# Shaping a minibinder for a bacterial DUF1579 protein

How can a small protein grip a site built largely from loops, where oily and charged side chains lie together? Covering nonpolar surface is favorable, but polar groups stripped of water need new partners. Here a bacterial DUF1579 domain-containing protein poses that problem to a 67-residue helical minibinder. Every structure and outcome below is predicted by computer, and no binding has been measured.

Target: MKKREIQKAQIPNPALKGLANLIGEWKTASTHPAVPNKVLPGTSSFEWIEGGAFLKYYLEVDEKGFPVGIGIFGSDDATGEIFMLFFDERKVSRKYEVSVEDNVVKWWRNAPGFSQRYSWTITDNGNTIIGKGELCEDGETWGNDLDQTFTRVN

Starting binder: SRELELRNIARVAAFQVKQLANGEETDEQLAAKVVKKLAKEYGLTPAEARRVEELALKKLRNQSQLY

Predicted structure:
């Protein structure tokens, strides 16, 4: 099977250039508290859309009951702040705040009763992402949520 | 904390109900079965099992809080 070669990202919306190292296709290995003692296979991808104006994120965990989701990264044209709008098969729509610092992408939301925070750390010369997720339901205590290791396919 | 553990077990329960959903049994019927099994597996007291069941059903009614 022919695999897509990794290409240099075009220079997109300048606010999103720090996300360029995410571009490509990834195999994921996930763990989640809802499915203890099991590593869940899956796939993700990141691609520039609308000529580089936005970055599209695709999330699939190959476990019955996990929804397929997409995220769209954009920037507020008045402030330059980065955000991601996330949507999945459950008809969920969420807005995450995003920050990029060196090789770490963080994204989070403060929603009463269901606050979330995630980090993606890009390592191994851009070939691995270590993802860590946490959930807060009581306004004080953060527990594990979705953890993932992304391994670059293309 | 014990409450965080119970919330995590409730996430397990709610997710298993979603996996077992078949259009014939209600979420309440499935949750009762799943929580009974989990109570034995995790050594839950009857009060803890009732708490887990309540939390799981709340998550099932608010699907956005399941995952």
């Amino acid at each position: 099977m022919k695999k897509r070669e990794i290409q240099k990202a075009q220079i997109p919306n300048p606010a999103l250039k720090g996300l360029a190292n995410l571009i490509g296709e990834w195999k994921t290995a996930s763990t989640h508290p809802a499915v203890p003692n099991k590593v869940l296979p899956g796939t993700s991808s990141f691609e520039w859309i609308e000529g580089g104006a936005f970055l599209k994120y695709y999330l699939e965990v190959d476990e019955k009951g996990f929804p397929v989701g997409i995220g769209i990264f954009g920037s507020d044209d008045a402030t330059g702040e980065i955000f991601m709008l996330f949507f999945d098969e459950r008809k969920v729509s969420r807005k995450y705040e995003v920050s990029v610092e060196d090789n770490v992408v963080k994204w989070w939301r403060n929603a009463p009763g269901f606050s979330q925070r995630y980090s993606w750390t890009i390592t191994d010369n851009g070939n691995t992402i270590i993802g860590k997720g946490e959930l807060c339901e009581d306004g004080e205590t953060w527990g594990n949520d979705l953890d993932q290791t992304f391994t670059r396919v293309n | 904390s014990r409450e965080l553990e119970l919330r995590n077990i409730a996430r397990v329960a709610a997710f298993q109900v979603k996996q077992l959903a078949n259009g014939e049994e209600t979420d309440e019927q499935l949750a009762a079965k799943v929580v009974k099994k989990l109570a034995k597996e995790y050594g839950l007291t009857p009060a803890e099992a009732r708490r887990v069941e309540e939390l799981a059903l709340k998550k099932l009614r608010n699907q956005s809080q399941l995952y």

Each step tests a mutation in the reference, the best design so far, beginning with this one.

## Step 1: L30I

Binder Leu30, in helix 2, makes no lasting contact with the target. Does isoleucine change anything?

Result: The prediction is essentially unchanged. Ile30 also stays clear of the target, which probably explains the indifference.

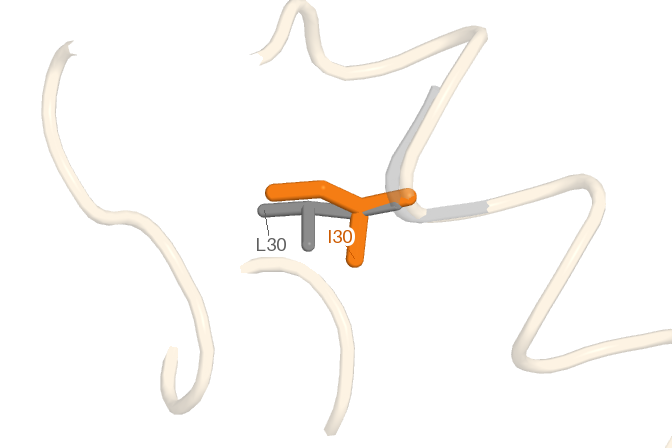
Close-up of L30I, with the old side chain gray and the new one orange; target residues, blue in these views, are too distant to appear. The close-ups each come from a single predicted structure, whose polar contacts are dashed; the text follows the consensus of the predictions, so the two can differ.

## Step 2: L4E

In helix 1, binder Leu4 only grazes target Thr141. What happens with a charged glutamate?

Result: L4E is predicted to be tolerated, without gain. Glu4 grazes the same threonine and can presumably keep its charge in water.

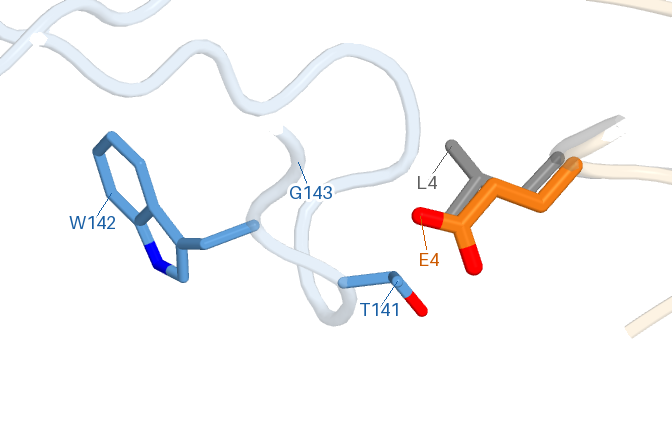
L4E beside target Thr141, Trp142 and Gly143.

## Step 3: R11N

Binder Arg11, in helix 1, lies against target Ala34, hydrogen-bonds to His32 and the Asn144 backbone, and forms a salt bridge with Asp145. How does asparagine compare?

Result: The variant is expected to be a weaker binder. Asn11 retains only the Ala34 contact, probably because a short, neutral side chain cannot serve the polar partners.

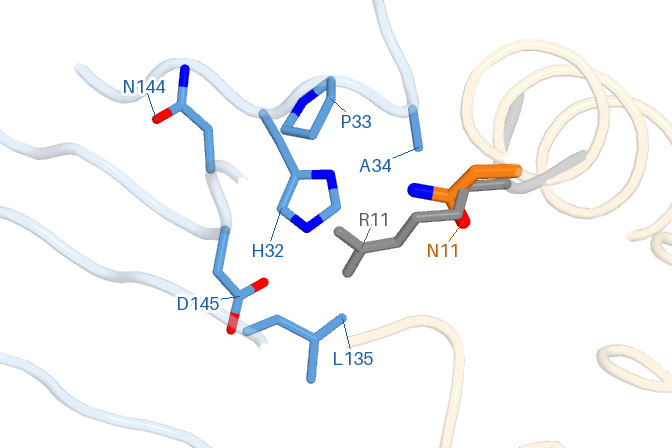
R11N with target His32, Ala34, Asn144 and Asp145.

## Step 4: Q19R

Binder Gln19, in helix 1, hydrogen-bonds to target Glu63 and Lys64. What does arginine do here?

Result: The two designs finish about level in silico. Arg19 trades those bonds for a salt bridge with Glu63, apparently an even exchange.

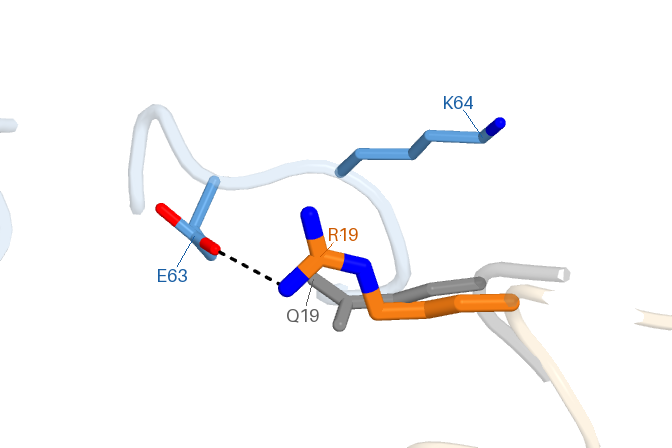
Q19R next to target Glu63 and Lys64.

## Step 5: Q19E

What if binder Gln19, with its bonds to target Glu63 and Lys64, becomes glutamate?

Result: The prediction hardly moves, although Glu19 loses the bonds and sits near the like-charged Glu63. Since either charge is accepted, this position likely contributes little.

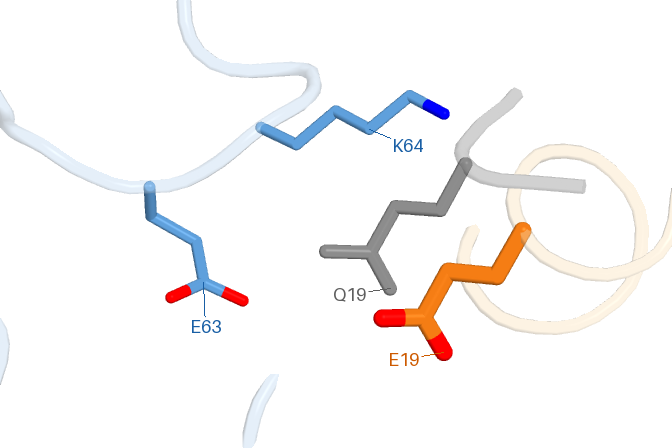
Q19E alongside target Glu63 and Lys64.

## Step 6: L4F

Binder Leu4 just brushes target Thr141. How does the larger phenylalanine fare?

Result: It comes out even in the prediction. Phe4 rests on target Thr141 and Gly143, but binder Arg7 and Tyr67 lose contacts, perhaps offsetting the gain.

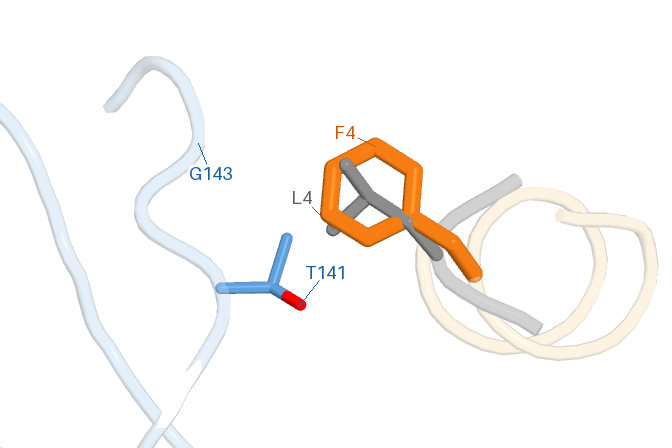
L4F with target Thr141 and Gly143.

## Step 7: S64E

Binder Ser64, in the tail after helix 3, hydrogen-bonds through its backbone to target Arg94. Does glutamate make a difference?

Result: The mutation is predicted to be neutral. The bond persists, as a backbone interaction can, and the new charge finds no salt bridge.

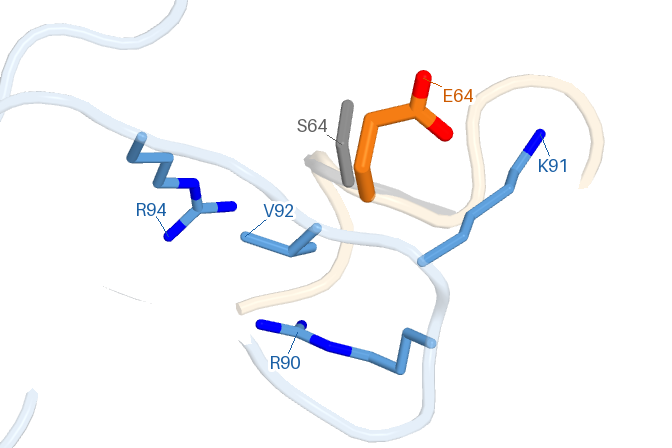
S64E near target Arg90, Lys91, Val92 and Arg94.

## Step 8: L4Y

What does tyrosine do in place of binder Leu4 and its faint contact with target Thr141?

Result: No appreciable change in binding is expected. Tyr4 leans on target Thr141 and Gly143 as phenylalanine does, suggesting that covering this patch earns little. The starting design is still the reference.

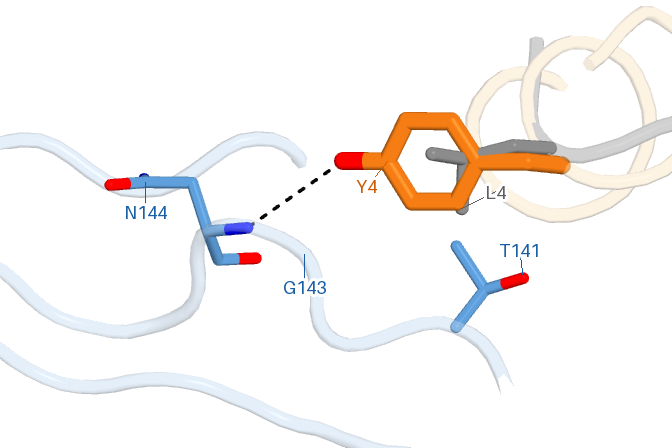
L4Y beside target Thr141, Gly143 and Asn144.

## Step 9: F15E

Binder Phe15, in helix 1, nestles against target Ala34, Val35, Glu63, Gly65 and Phe66. What follows from substituting glutamate?

Result: F15E is predicted to be severely damaging. The variant has no reliable placement, so its contacts cannot be read. A carboxylate probably suits neither this largely nonpolar patch nor the nearby Glu63.

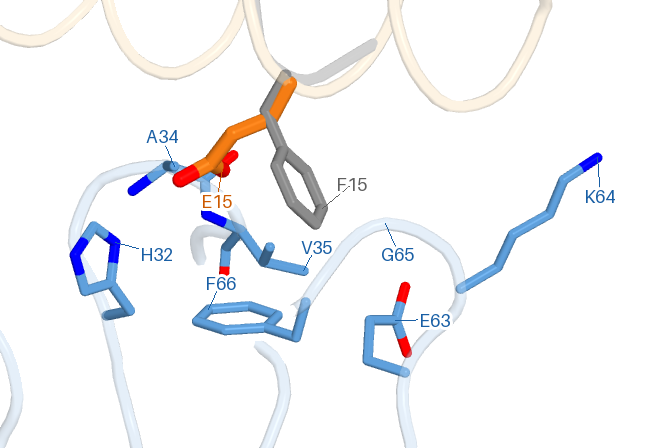
F15E overlaid on the earlier design's pose, among target Ala34, Val35, Glu63, Gly65 and Phe66.

## Step 10: N8I

Binder Asn8, in helix 1, lightly touches target Pro33. How does nonpolar isoleucine behave there?

Result: The variant underperforms in silico, and its position on the target is uncertain. So slight an original contact does not explain the loss.

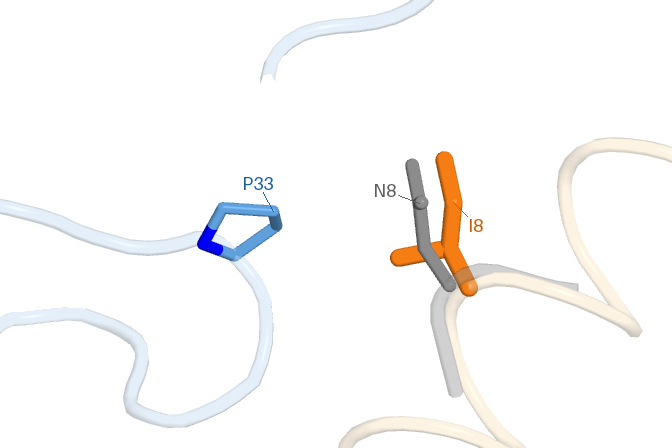
N8I next to target Pro33.

## Step 11: Q65I

In the binder's tail, Gln65 lies against target Phe114. What is the effect of isoleucine?

Result: Q65I comes out far ahead in the prediction and becomes the reference. Ile65 itself only skims target His32 and Ala34, but its neighbors settle in: binder Ser64 against target Phe114, and binder Leu66 against target His32. The benefit may come from reseating the tail, and it arrives even as binder Gln19 loses its bond to target Glu63.

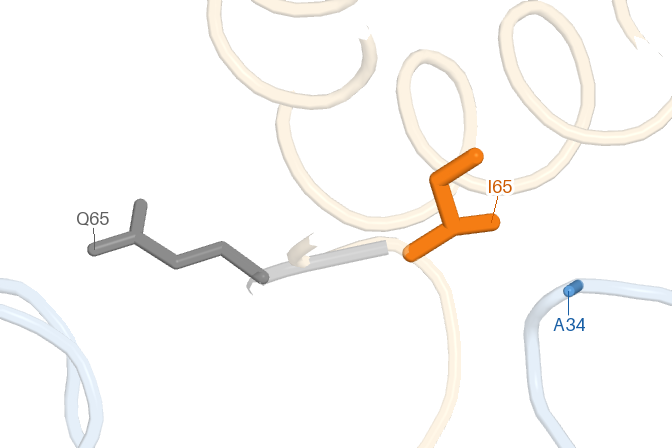
Q65I near target Ala34, with the Gln65 binder overlaid on the variant's pose.

## Step 12: S64T

Binder Ser64 now rests on target Phe114. Does threonine, one methyl group larger, matter?

Result: This variant is expected to be a stronger binder and takes over as the reference. Thr64 keeps the same partner, so the contacts offer no clear explanation. The methyl may fit the ring more snugly, or the branching may steady the tail.

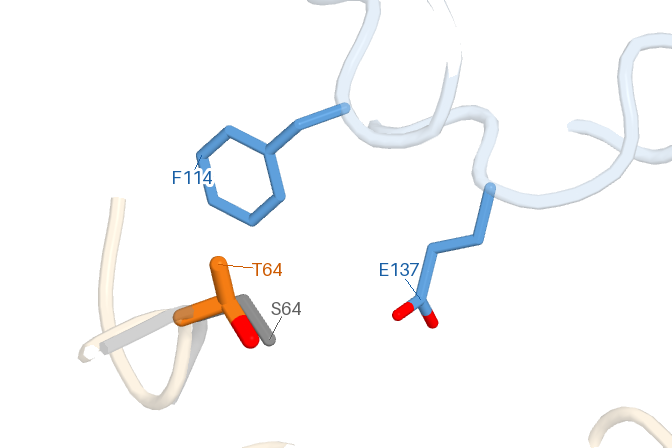
S64T with target Phe114 and Glu137.

## Step 13: K59Y

Binder Lys59, in helix 3, forms a salt bridge with target Glu137. What happens when tyrosine replaces it?

Result: K59Y is predicted to be advantageous and is carried forward. Tyr59 both hydrogen-bonds to Glu137 and lies against it. Binder Lys58 and Arg11 now form salt bridges to that glutamate, while binder Arg7 lets go of it. Arg11 also leaves target His32 and Asp145 and meets Leu135. The gain may reflect this whole rearrangement.

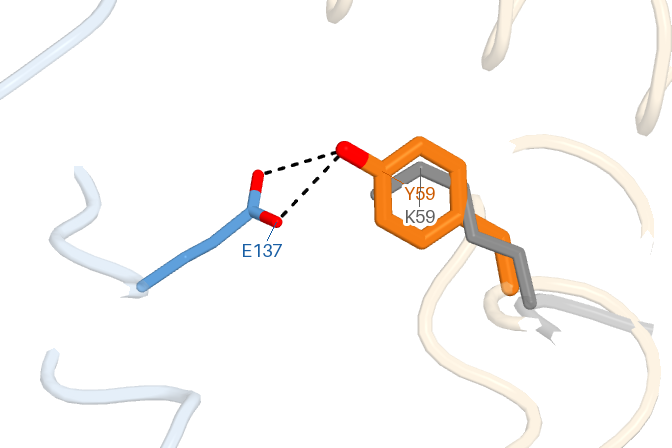
K59Y beside target Glu137.

## Step 14: Y67W

The binder's terminal Tyr67 sits against target Leu59, Phe66, Pro67 and Leu146, its backbone bonded to Arg90. How does tryptophan compare?

Result: The swap is predicted to be tolerated but no better, so tyrosine stays. Trp67 keeps those partners and adds target His32, Phe86 and a backbone bond to Arg94. Tyrosine may already cover the surface that matters.

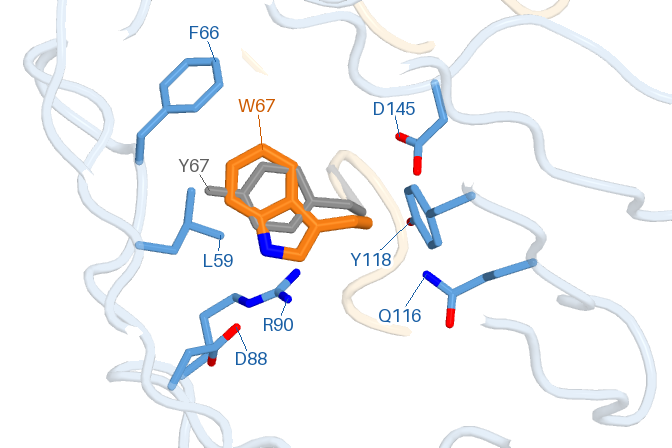
Y67W among target Leu59, Phe66, Arg90, Gln116 and Tyr118.

## Step 15: Y59L

Binder Tyr59 lies along target Glu137 and hydrogen-bonds to it. What does leucine do instead?

Result: Leucine comes out behind in the prediction and is dropped. It scarcely reaches Glu137, and the salt bridge from binder Lys58 disappears. Tyrosine's reach and hydroxyl probably count for more than nonpolar bulk alone.

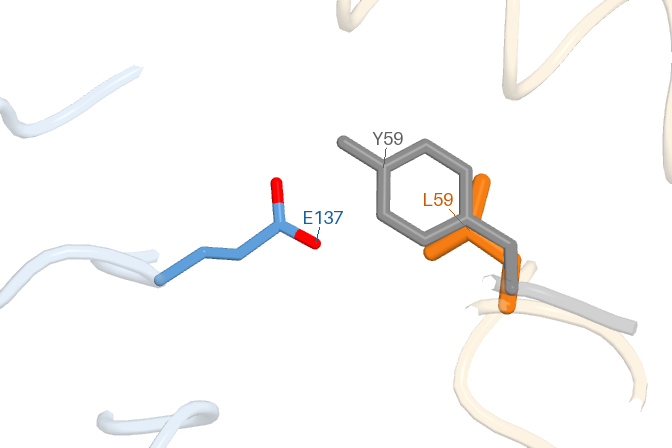
Y59L next to target Glu137.

## Step 16: F15Y

Binder Phe15 covers target Ala34, Val35, Gly65 and Phe66. What does adding a hydroxyl change?

Result: In silico, tyrosine roughly matches phenylalanine, which remains in the reference. Tyr15 keeps most of the packing and hydrogen-bonds to the backbone of target Lys64. Given the glutamate outcome, the ring seems to be the important feature.

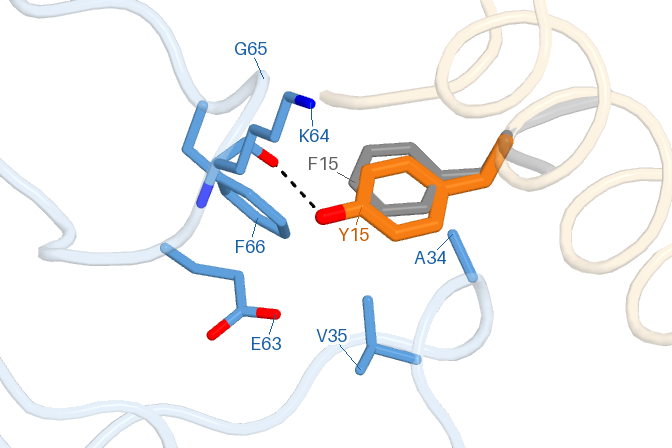
F15Y with target Ala34, Val35, Lys64, Gly65 and Phe66.

## Step 17: N8L

In the current reference, binder Asn8 rests against target Pro33. How does leucine fare?

Result: The variant is expected to be a much weaker binder. Leu8 still meets Pro33, and although binder Arg7 loses its hydrogen bond to target Thr141, the contacts do not account for so large a drop. Taken with N8I, this hints that the position prefers a compact polar side chain.

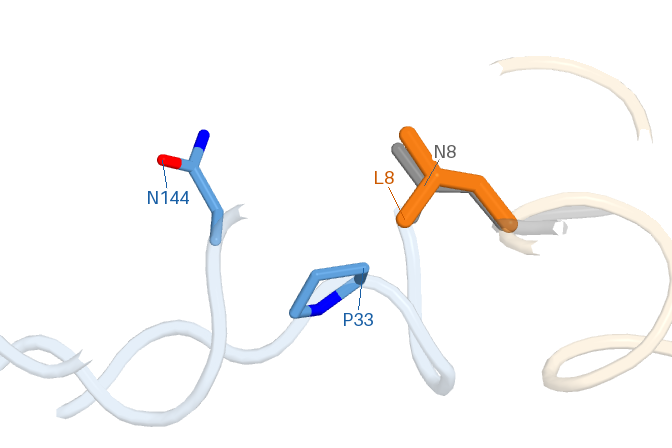
N8L near target Pro33 and Asn144.

## Step 18: R11Y

Binder Arg11 now lies against target Ala34 and Leu135 and forms a salt bridge with Glu137. What happens with tyrosine?

Result: R11Y underperforms by a wide margin in silico. Tyr11 preserves the packing but offers Glu137 only a neutral hydrogen bond. Asparagine also removes the charge and falls behind, so a long, positive side chain is probably what suits this spot.

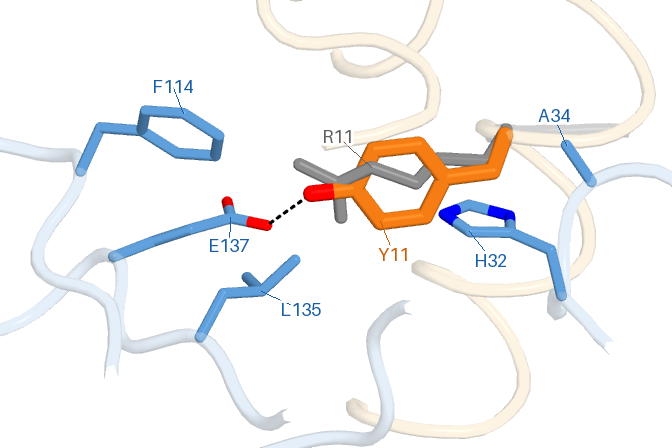
R11Y among target His32, Ala34, Phe114, Leu135 and Glu137.

## What this target wants from a binder

The best design combines Q65I, S64T and K59Y. It comes out far ahead of the starting binder in the prediction, with a confidently modelled interface.

Final binder: SRELELRNIARVAAFQVKQLANGEETDEQLAAKVVKKLAKEYGLTPAEARRVEELALKYLRNQTILY

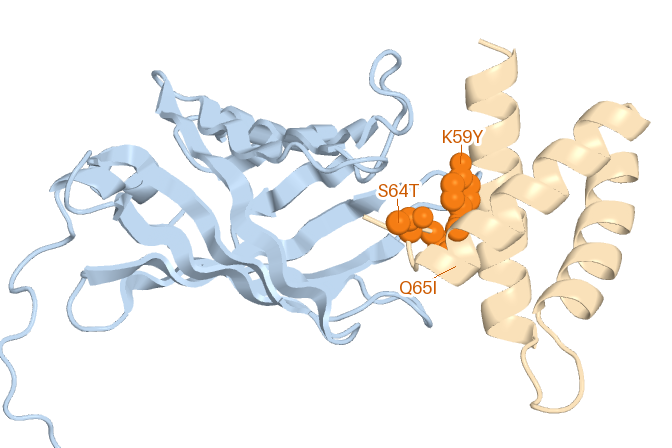
The whole final complex, with the target pale blue, the binder pale orange and the side chains that differ from the start as orange spheres.

On binder helix 1, the predictions favor an aromatic ring at position 15, covering target Ala34, Val35 and Phe66. They favor arginine at 11, whose stem packs while its tip meets an acidic residue, and asparagine at 8, beside target Pro33. On helix 3 they prefer tyrosine at 59, which joins binder Arg11 and Lys58 around target Glu137.

In the binder's tail, the predictions favor isoleucine at 65, with threonine at 64 against target Phe114. Either tyrosine or tryptophan serves at 67, on the nonpolar surface around target Phe66 and Leu146.

The changes to avoid, by the same predictions, are glutamate at binder position 15, neutral replacements for Arg11, isoleucine or leucine at 8, and leucine at 59. Binder positions 4, 19 and 30 are indifferent to the mutations tried, and extra contacts alone do not ensure stronger predicted binding.